Scientist: The most distinctive residue at this site is an aspartate on a helix of the target, a GNAT family N-acetyltransferase from Actinomycetes. It faces two arginines of the binder, a 76-residue miniprotein. These are the sequences.

Target: MMDATKALMLTPADGPALSAVAELVAAAVNRREALGLAGPLTAGEYRAHLERLLELAAAGDAGLGVVTDAQGVVLGTAQWTRSPYRTRRVLAEIDRVCVAPHARGFGVGRILVELAVADAADHGVEVLGLEVRGNNHGALALYERCGFRRTGLIPNAVAEDLDRYDVVLMHRELPRPHGLRLVGSEPIGSGSSTPRRAG
Starting binder: MKKLKLAKGEQFQGFRDPEYAKKLKEFVEKSKEYSEEEKEYIISILEKAFKGEKRTPEERQILTQLVVIYLIAKGE

In silico complex, binder last:
């Protein structure tokens, strides 16, 4: 890597980095950041989750990425997981995108997302999805800059004390090899009798 | 900590997209940071990915890191 920061996908051999990721995420959850996890959460508990995730990664069905500074200090993390459905193997979800507070505003989040997208794509993923709380305008803007588009909304689906938040669904399609038929969902007969063709 | 700049509108487009695969290959070929042996090795992995051929975990890591390096370089 030619600059001060590094981006890489972790393996089980990366023990210190895995511990650092676990500390980072546990701290964020305990600050009630919107990572889809309820606190309290210990680093040890999250480390166990990472170990299970890396078993999936060994099979090519997940990935765990980090960004570090030049000294190897973890600045942020993200993960992807393949859909468990056999008819959706081209679909994966990105989640647990977490940047250390002191590293925010420096482009780390975008690097983490692009790293995860590239790794998932290299394992045959064609569509990545993620969920964002509707009031999290910073994350929405980040993911839009990363080529995600809003594809749905689950109203008031996150509960926190007396508060209810929308879940915004976002997806990014990667370019695909020529020759696939993309059937879509266009209604039959809309403006034409000719069936739609894959684009 | 310095702000990391990624090129506006530049996104990973897939290892099997002919245009994007060419961009990555040219980026590697023009690099001052790789030896000629390293360039040949990285390009061979890019060709495997383009063809959909099996790669080792190490080879996959090299490609994902290359994408990040490329995106950062295009922002500078």
């Amino acid at each position: 890597m030619m600059d001060a920061t590094k981006a890489l996908m972790l393996t089980p051999a990366d023990g210190p980095a895995l511990s650092a990721v676990a500390e980072l995420v546990a701290a964020a959850v305990n600050r009630r950041e919107a990572l889809g996890l309820a606190g309290p959460l210990t680093a040890g508990e999250y480390r166990a989750h990472l170990e299970r995730l890396l078993e999936l990664a060994a099979a090519g069905d997940a990935g765990l990425g980090v960004v570090t500074d030049a000294q190897g200090v973890v600045l942020g993390t993200a993960q992807w997981t393949r859909s468990p459905y056999r008819t959706r193997r081209v679909l994966a979800e990105i989640d647990r995108v977490c940047v250390a507070p002191h590293a925010r505003g420096f482009g780390v989040g975008r690097i983490l997302v692009e790293l995860a997208v590239a790794d998932a794509a290299d394992h045959g993923v064609e569509v990545l999805g993620l969920e964002v709380r509707g009031n999290n305008h910073g994350a929405l803007a980040l993911y839009e800059r990363c080529g995600f588009r809003r594809t749905g909304l689950i109203p008031n689906a996150v509960a926190e004390d007396l508060d209810r938040y929308d879940v915004v669904l976002m997806h990014r399609e990667l370019p695909r090899p020529h020759g696939l038929r993309l059937v879509g969902s266009e209604p039959i007969g809309s403006g034409s009798s000719t069936p739609r063709r894959a684009g | 900590m310095k702000k990391l700049k990624l090129a506006k509108g530049e996104q990973f487009q897939g290892f099997r997209d002919p245009e994007y695969a060419k961009k990555l290959k040219e980026f590697v070929e023009k690099s001052k940071e790789y030896s000629e042996e390293e360039k040949e090795y990285i390009i061979s992995i890019l060709e495997k990915a383009f063809k959909g051929e099996k790669r080792t975990p190490e080879e996959r890591q090299i490609l994902t890191q290359l994408v990040v390096i490329y995106l950062i370089a295009k922002g500078e």

Colleague: Nothing here is measured: the structures and the binding outcomes are all computed predictions. In the starting model, the binder's Arg55 and Arg60 form salt bridges with that aspartate, the target's Asp122, and Phe15 rests against it. The rest of the interface comes from the binder's N-terminal loop and its third helix. Every mutation we discuss is on the binder, and the starting design is the first reference.

Scientist: What's the effect of Gln13 to Arg with Gln61 to Met on binding to the target?

Colleague: Negative, by prediction. In the reference, loop residue Gln13 touches the target's Pro175. Gln61, on helix 3, lies against Leu8 and Met9, and its side chain hydrogen-bonds to the backbone of Met9. The variant has no reliably predicted placement, so its new contacts can't be read. I infer that Met61 hurts because its side chain can't replace that hydrogen bond, but Arg13 may share the blame.

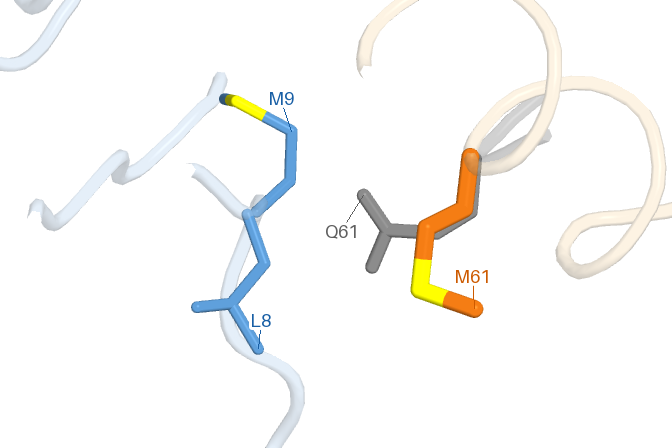
Close-up of Gln61 to Met, old side chain gray and new one orange, with the target's Leu8 and Met9 in blue. Each close-up shows one of several predicted models, with close polar atoms joined by dashes; some don't hold up in repeat predictions, and the text doesn't count them.

Scientist: What's the binding outcome of Phe12 to Leu plus Arg16 to Gln?

Colleague: A predicted reduction. Phe12 sits in the loop against the target's Ala118 and Ala121, and its backbone hydrogen-bonds to Arg172. Leu12 touches Val117 instead, and none of those contacts remains. Arg16 had only a glancing contact with Pro177, which Gln16 doesn't keep. Farther off, Gln61 loses Leu8 and Val68 loses Ala7. Leucine's smaller, non-aromatic side chain probably fills the spot less well.

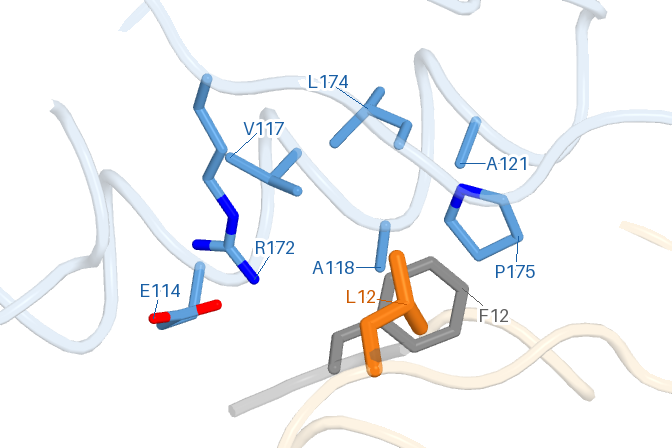
Close-up of Phe12 to Leu, with the target's Val117, Ala118, Ala121 and Arg172 among the residues drawn.

Scientist: Is the variant with Phe12 to Leu, Glu33 to Tyr and Gln65 to Ala better, worse, or the same as the reference?

Colleague: Much worse, according to the prediction. Gln65, on helix 3, touches the target's Leu8, and its side chain hydrogen-bonds to the backbone of Ala7. Loop residue Glu33 rests on Met2. With all three changed, the model can't settle on a binding arrangement. Alanine's short, non-polar side chain can't make Gln65's hydrogen bond, which is a likely part of the loss, though the three mutations can't be separated.

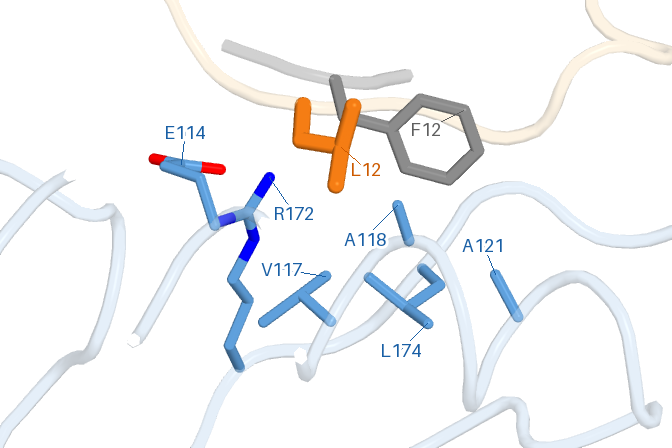
Close-up of Phe12 to Leu in this variant, with the target's Val117, Ala118, Ala121 and Arg172 among the residues drawn.

Scientist: What are Lys3 to Tyr, Leu6 to Phe and Phe12 to Leu likely to do to binding together?

Colleague: Likely diminish it, the prediction says. Lys3 lies along the target's Phe106, and Leu6 nestles against Arg110 and Ile111. The variant's placement is too uncertain to show what replaces those contacts. Phe6 is bulkier than leucine and may crowd its place, but that is only an inference, and Leu12 is present here too.

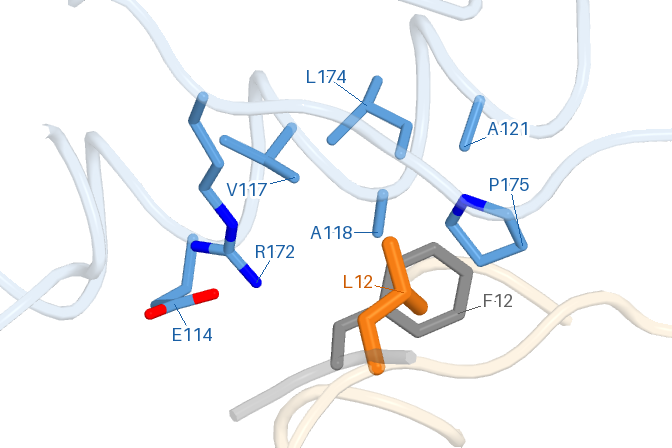
Close-up of Phe12 to Leu alongside the other two mutations, with the target's Ala118, Ala121, Arg172 and Pro175 among the residues drawn.

Scientist: Should the Phe15 to Leu, Arg55 to Leu variant be considered a downgrade from the reference?

Colleague: Yes, a large predicted downgrade. Both residues meet the target's Asp122: Phe15 by contact, Arg55 by a salt bridge. The model has no trustworthy pose for the variant. Leu55 carries no charge, so it can't form the salt bridge, and I suspect that matters. The part played by Leu15 stays unknown.

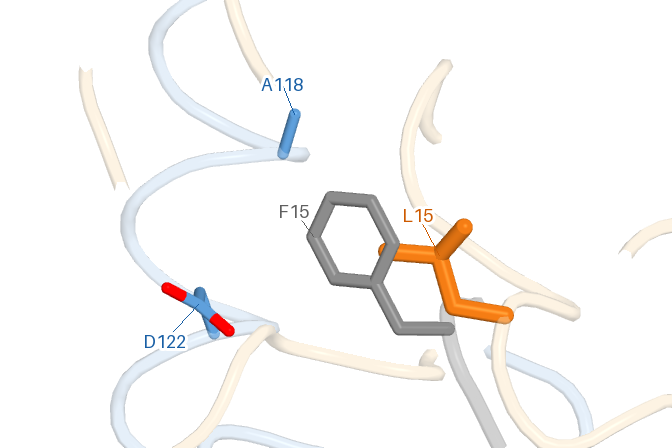
Close-up of Phe15 to Leu, the variant laid onto the earlier design's pose, with the target's Ala118 and Asp122.

Scientist: Next, Lys8 to Glu with Glu76 to Gln. What's the effect on binding?

Colleague: Positive, by prediction, so this variant becomes the reference. Lys8, in the loop, has no lasting contact with the target, while Glu8 comes just within reach of Arg110. At the C-terminal end, Glu76 sits near the target's Asp3, two negative charges together, and Gln76 removes that clash. Better-matched charge is a reasonable inference for the gain, with the share of each mutation unknown.

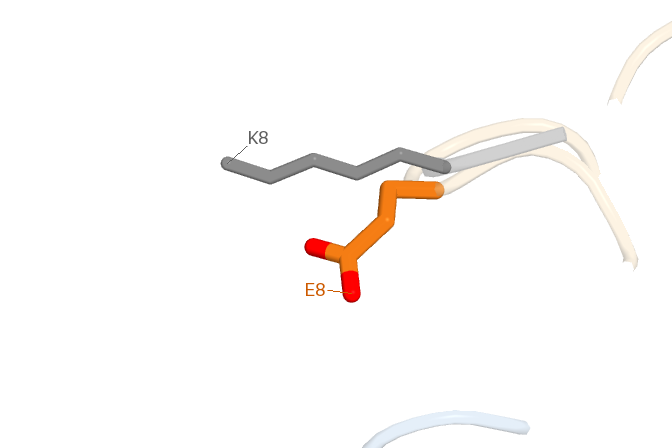
Close-up of Lys8 to Glu, with no target residue close enough to be drawn.

Scientist: What's the binding outcome of Gln11 to Ile and Leu71 to Met?

Colleague: A predicted reduction, so the reference stays. Gln11 grazes several target residues, among them Glu114 and Arg145. Ile11 settles more firmly on Cys146 and Arg172, and Met71, on helix 3, keeps Leu71's contact with Glu114. Yet Gln13 loses Pro175 and Val67 loses Ala118. The local contacts look sound, so they don't explain the result; the losses elsewhere may.

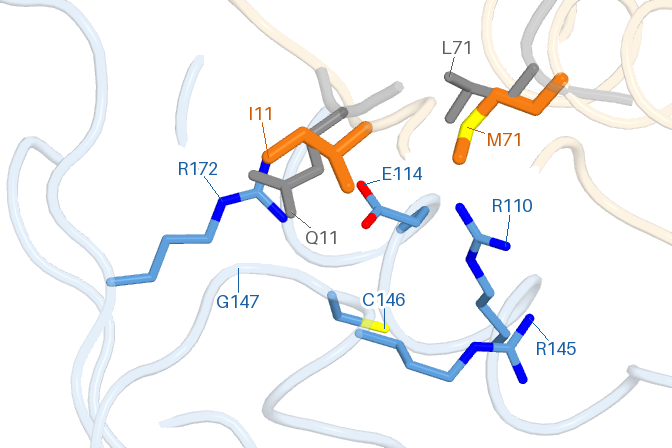
Close-up of Gln11 to Ile and Leu71 to Met, with the target's Glu114, Arg145, Cys146 and Arg172 among the residues drawn.

Scientist: Is the variant carrying Leu6 to Phe, Phe12 to Arg and Glu33 to Pro better, worse, or the same?

Colleague: Far worse, as predicted. In the current reference, Phe12 still lies on the target's Ala118 and Ala121, Leu6 still touches Arg110 and Ile111, and Glu33 has no steady contact. The variant yields no dependable pose. Arg12 puts a charge where an aromatic ring met two alanines, which seems a poor exchange, though Phe6 and Pro33 come with it.

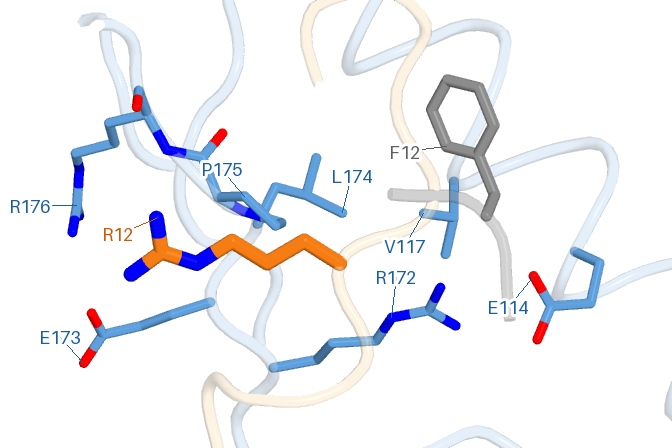
Close-up of Phe12 to Arg, the variant laid onto the earlier design's pose, with the target's Glu114, Val117, Arg172 and Pro175 among the residues drawn.

Scientist: And Gln11 to Gly, Gln13 to Pro and Arg60 to Lys: what are they likely to do to binding?

Colleague: Likely diminish it, and by a lot, in the model's estimate. Arg60, on helix 3, touches the target's Asp122 and His123, forms a salt bridge with Asp122, and hydrogen-bonds through its side chain to that residue's backbone. The variant's own contacts are too uncertain to read. Lysine keeps the positive charge, so charge alone probably isn't the explanation. Gly11 and Pro13 could be just as responsible.

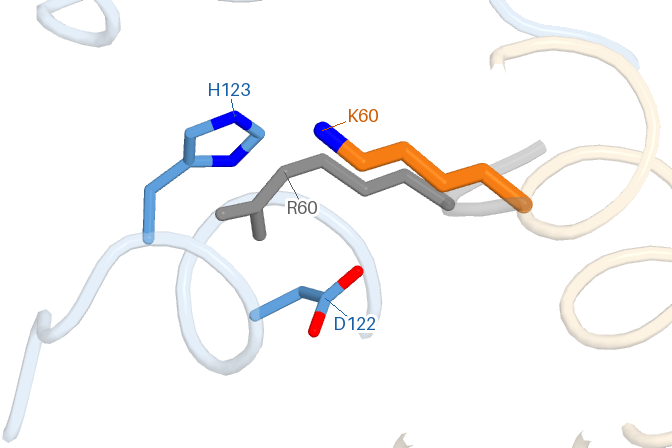
Close-up of Arg60 to Lys, with the target's Asp122 and His123.

Scientist: Should Ala7 to Pro, Gly9 to Asn and Ile45 to Leu together be considered a downgrade from the reference?

Colleague: No, a predicted upgrade, and it becomes the new reference. Pro7 keeps the backbone hydrogen bond that Ala7 makes to the target's Arg110. Position 9, in the loop, and position 45, on helix 2, have no steady target contact before or after. Gln11 gains a contact with Arg172, but the contacts don't really account for the improvement.

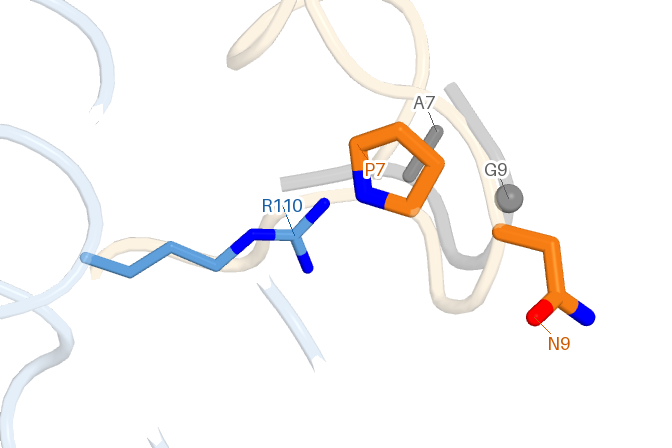
Close-up of Ala7 to Pro and Gly9 to Asn, with the target's Arg110.

Scientist: What's the effect of Leu4 to Pro with Phe12 to Tyr?

Colleague: Negative, and strongly so, by prediction. Leu4 touches the target's Thr5 and Ile111 and pairs backbone to backbone with Phe106; Pro4 keeps none of this. Tyr12 holds Ala121 and picks up Pro175, but loses Ala118 and the backbone hydrogen bonds to Glu114 and Arg172. Leu6, Gln13 and Arg60 each lose a contact as well. Tyrosine is still aromatic, so the added polar group may be what suits this spot less, unless Pro4 causes the shift.

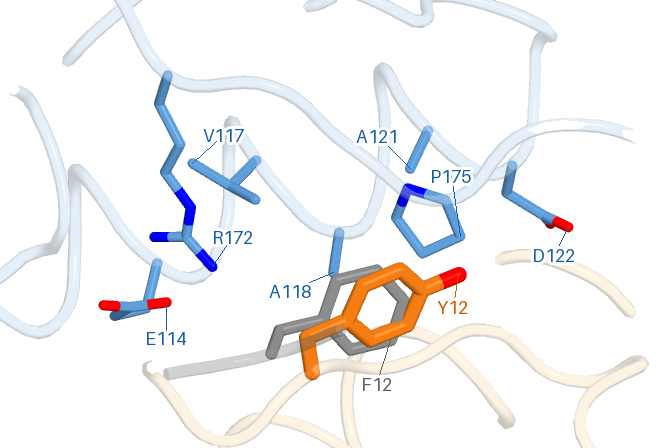
Close-up of Phe12 to Tyr, with the target's Ala118, Ala121, Arg172 and Pro175 among the residues drawn.

Scientist: What's the binding outcome of Gln13 to Gly, Tyr70 to Arg and Leu71 to Met?

Colleague: A predicted improvement, and the reference changes again. Gly13 only brushes the target's Pro175, and position 70, on helix 3, has no steady contact either way. Met71 keeps Glu114 and adds Ile111. Leu6 gains Gly107 and Phe12 gains Val117, while Gln11 gives up Arg172. The extra non-polar contact probably helps, though no single mutation can take the credit.

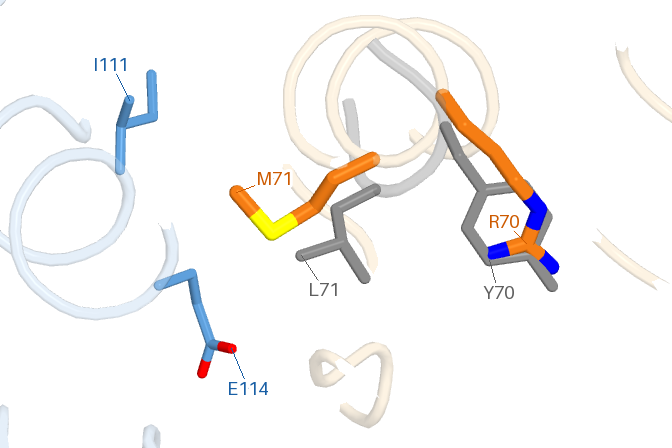
Close-up of Leu71 to Met and Tyr70 to Arg, with the target's Ile111 and Glu114.

Scientist: Is the variant with Pro7 to Leu, Gln61 to Phe and Val68 to Trp better, worse, or the same?

Colleague: Much worse, the prediction says. Val68, on helix 3, fits against the target's Ala7, Ile111 and Leu115. No credible pose comes back for the variant. Tryptophan is far larger than valine and may not fit there. Phe61 also can't replace the hydrogen bond from Gln61's side chain, so the cause stays shared.

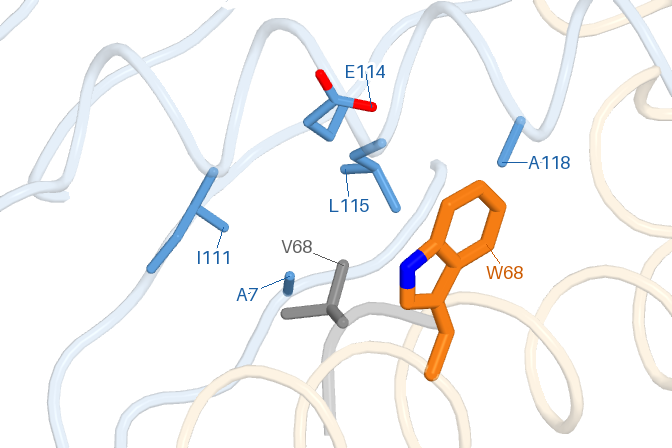
Close-up of Val68 to Trp, the variant laid onto the earlier design's pose, with the target's Ala7, Ile111 and Leu115 among the residues drawn.

Scientist: What are Glu8 to Leu, Arg55 to Glu and Gln76 to Leu likely to do?

Colleague: Likely diminish binding severely, as modelled. Arg55 holds its salt bridge with the target's Asp122, Glu8 lightly touches Arg110, and Gln76 has no steady contact. The variant's pose can't be trusted. Glu55 would set a negative charge near Asp122's own, so repulsion is a plausible reason, with the two leucines as possible contributors.

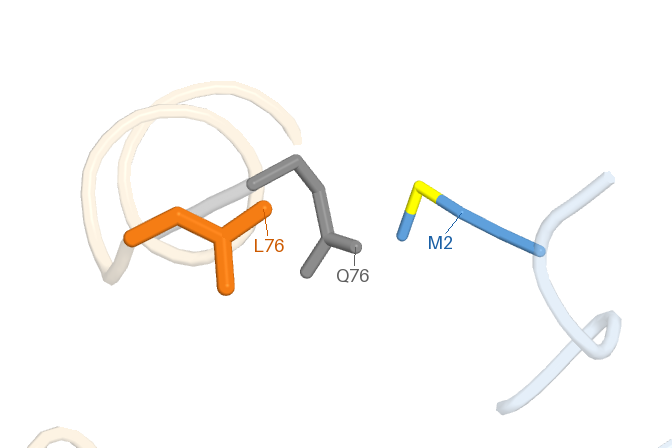
Close-up of Gln76 to Leu, the variant laid onto the earlier design's pose, with the target's Met2.

Scientist: Should Lys2 to Arg, Glu8 to Leu and Arg55 to Asn be considered a downgrade?

Colleague: Yes, a large one, by prediction. Lys2 only skims the target's Phe106, and Arg2 keeps the positive charge. Asn55 is polar but uncharged, so the salt bridge to Asp122 can't form, which may be the main loss. Leu8 is present again, and the model offers no firm pose to separate them.

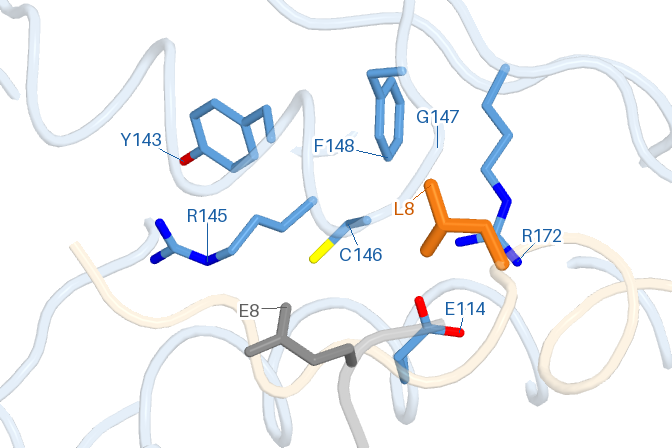
Close-up of Glu8 to Leu, the variant laid onto the earlier design's pose, with the target's Glu114, Arg145, Cys146 and Arg172 among the residues drawn.

Scientist: So which design stands at the end?

Colleague: The one with Gly13, Arg70 and Met71, which also carries Glu8, Gln76, Pro7, Asn9 and Leu45. It's predicted to be far better than the starting design, with a confidently modelled interface.

Final binder: MKKLKLPENEQFGGFRDPEYAKKLKEFVEKSKEYSEEEKEYIISLLEKAFKGEKRTPEERQILTQLVVIRMIAKGQ

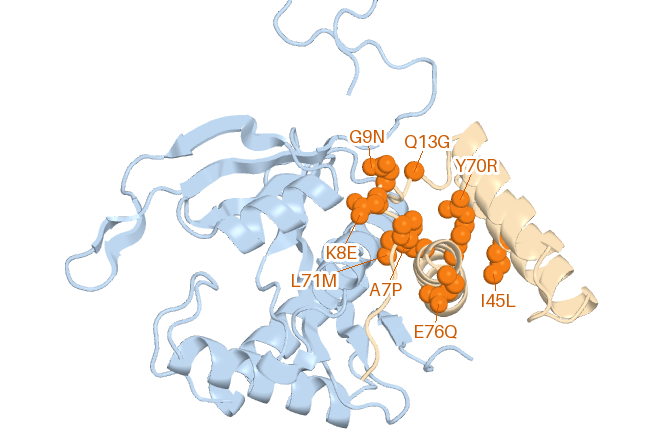
The whole final complex, target pale blue and binder pale orange, with the side chains that differ from the start as orange spheres.

Scientist: What does this target want from a binder?

Colleague: The predictions favor positive charge facing Asp122: arginine at 55 and 60. Leucine, glutamate and asparagine at 55 all come out far worse, as does lysine at 60, though always alongside other mutations. They favor phenylalanine at 12, against the target's alanines; leucine, arginine and tyrosine all appear in losing variants. On helix 3, they favor glutamine at 61 and 65, whose side chains hydrogen-bond to the target's backbone, and a compact non-polar residue at 68. Leu4 and Leu6 supply non-polar contact in the loop.

Some positions are more forgiving. Gly13 sits in an improved variant, so firm contact with Pro175 seems dispensable. Met71 appears in one losing variant and one winning one, so its value depends on its company. What to avoid, on this evidence, is removing or reversing the charge at 55, replacing Phe12, or putting bulk at 68. Since every variant combines mutations, each of these is a lead to test singly, not a settled rule.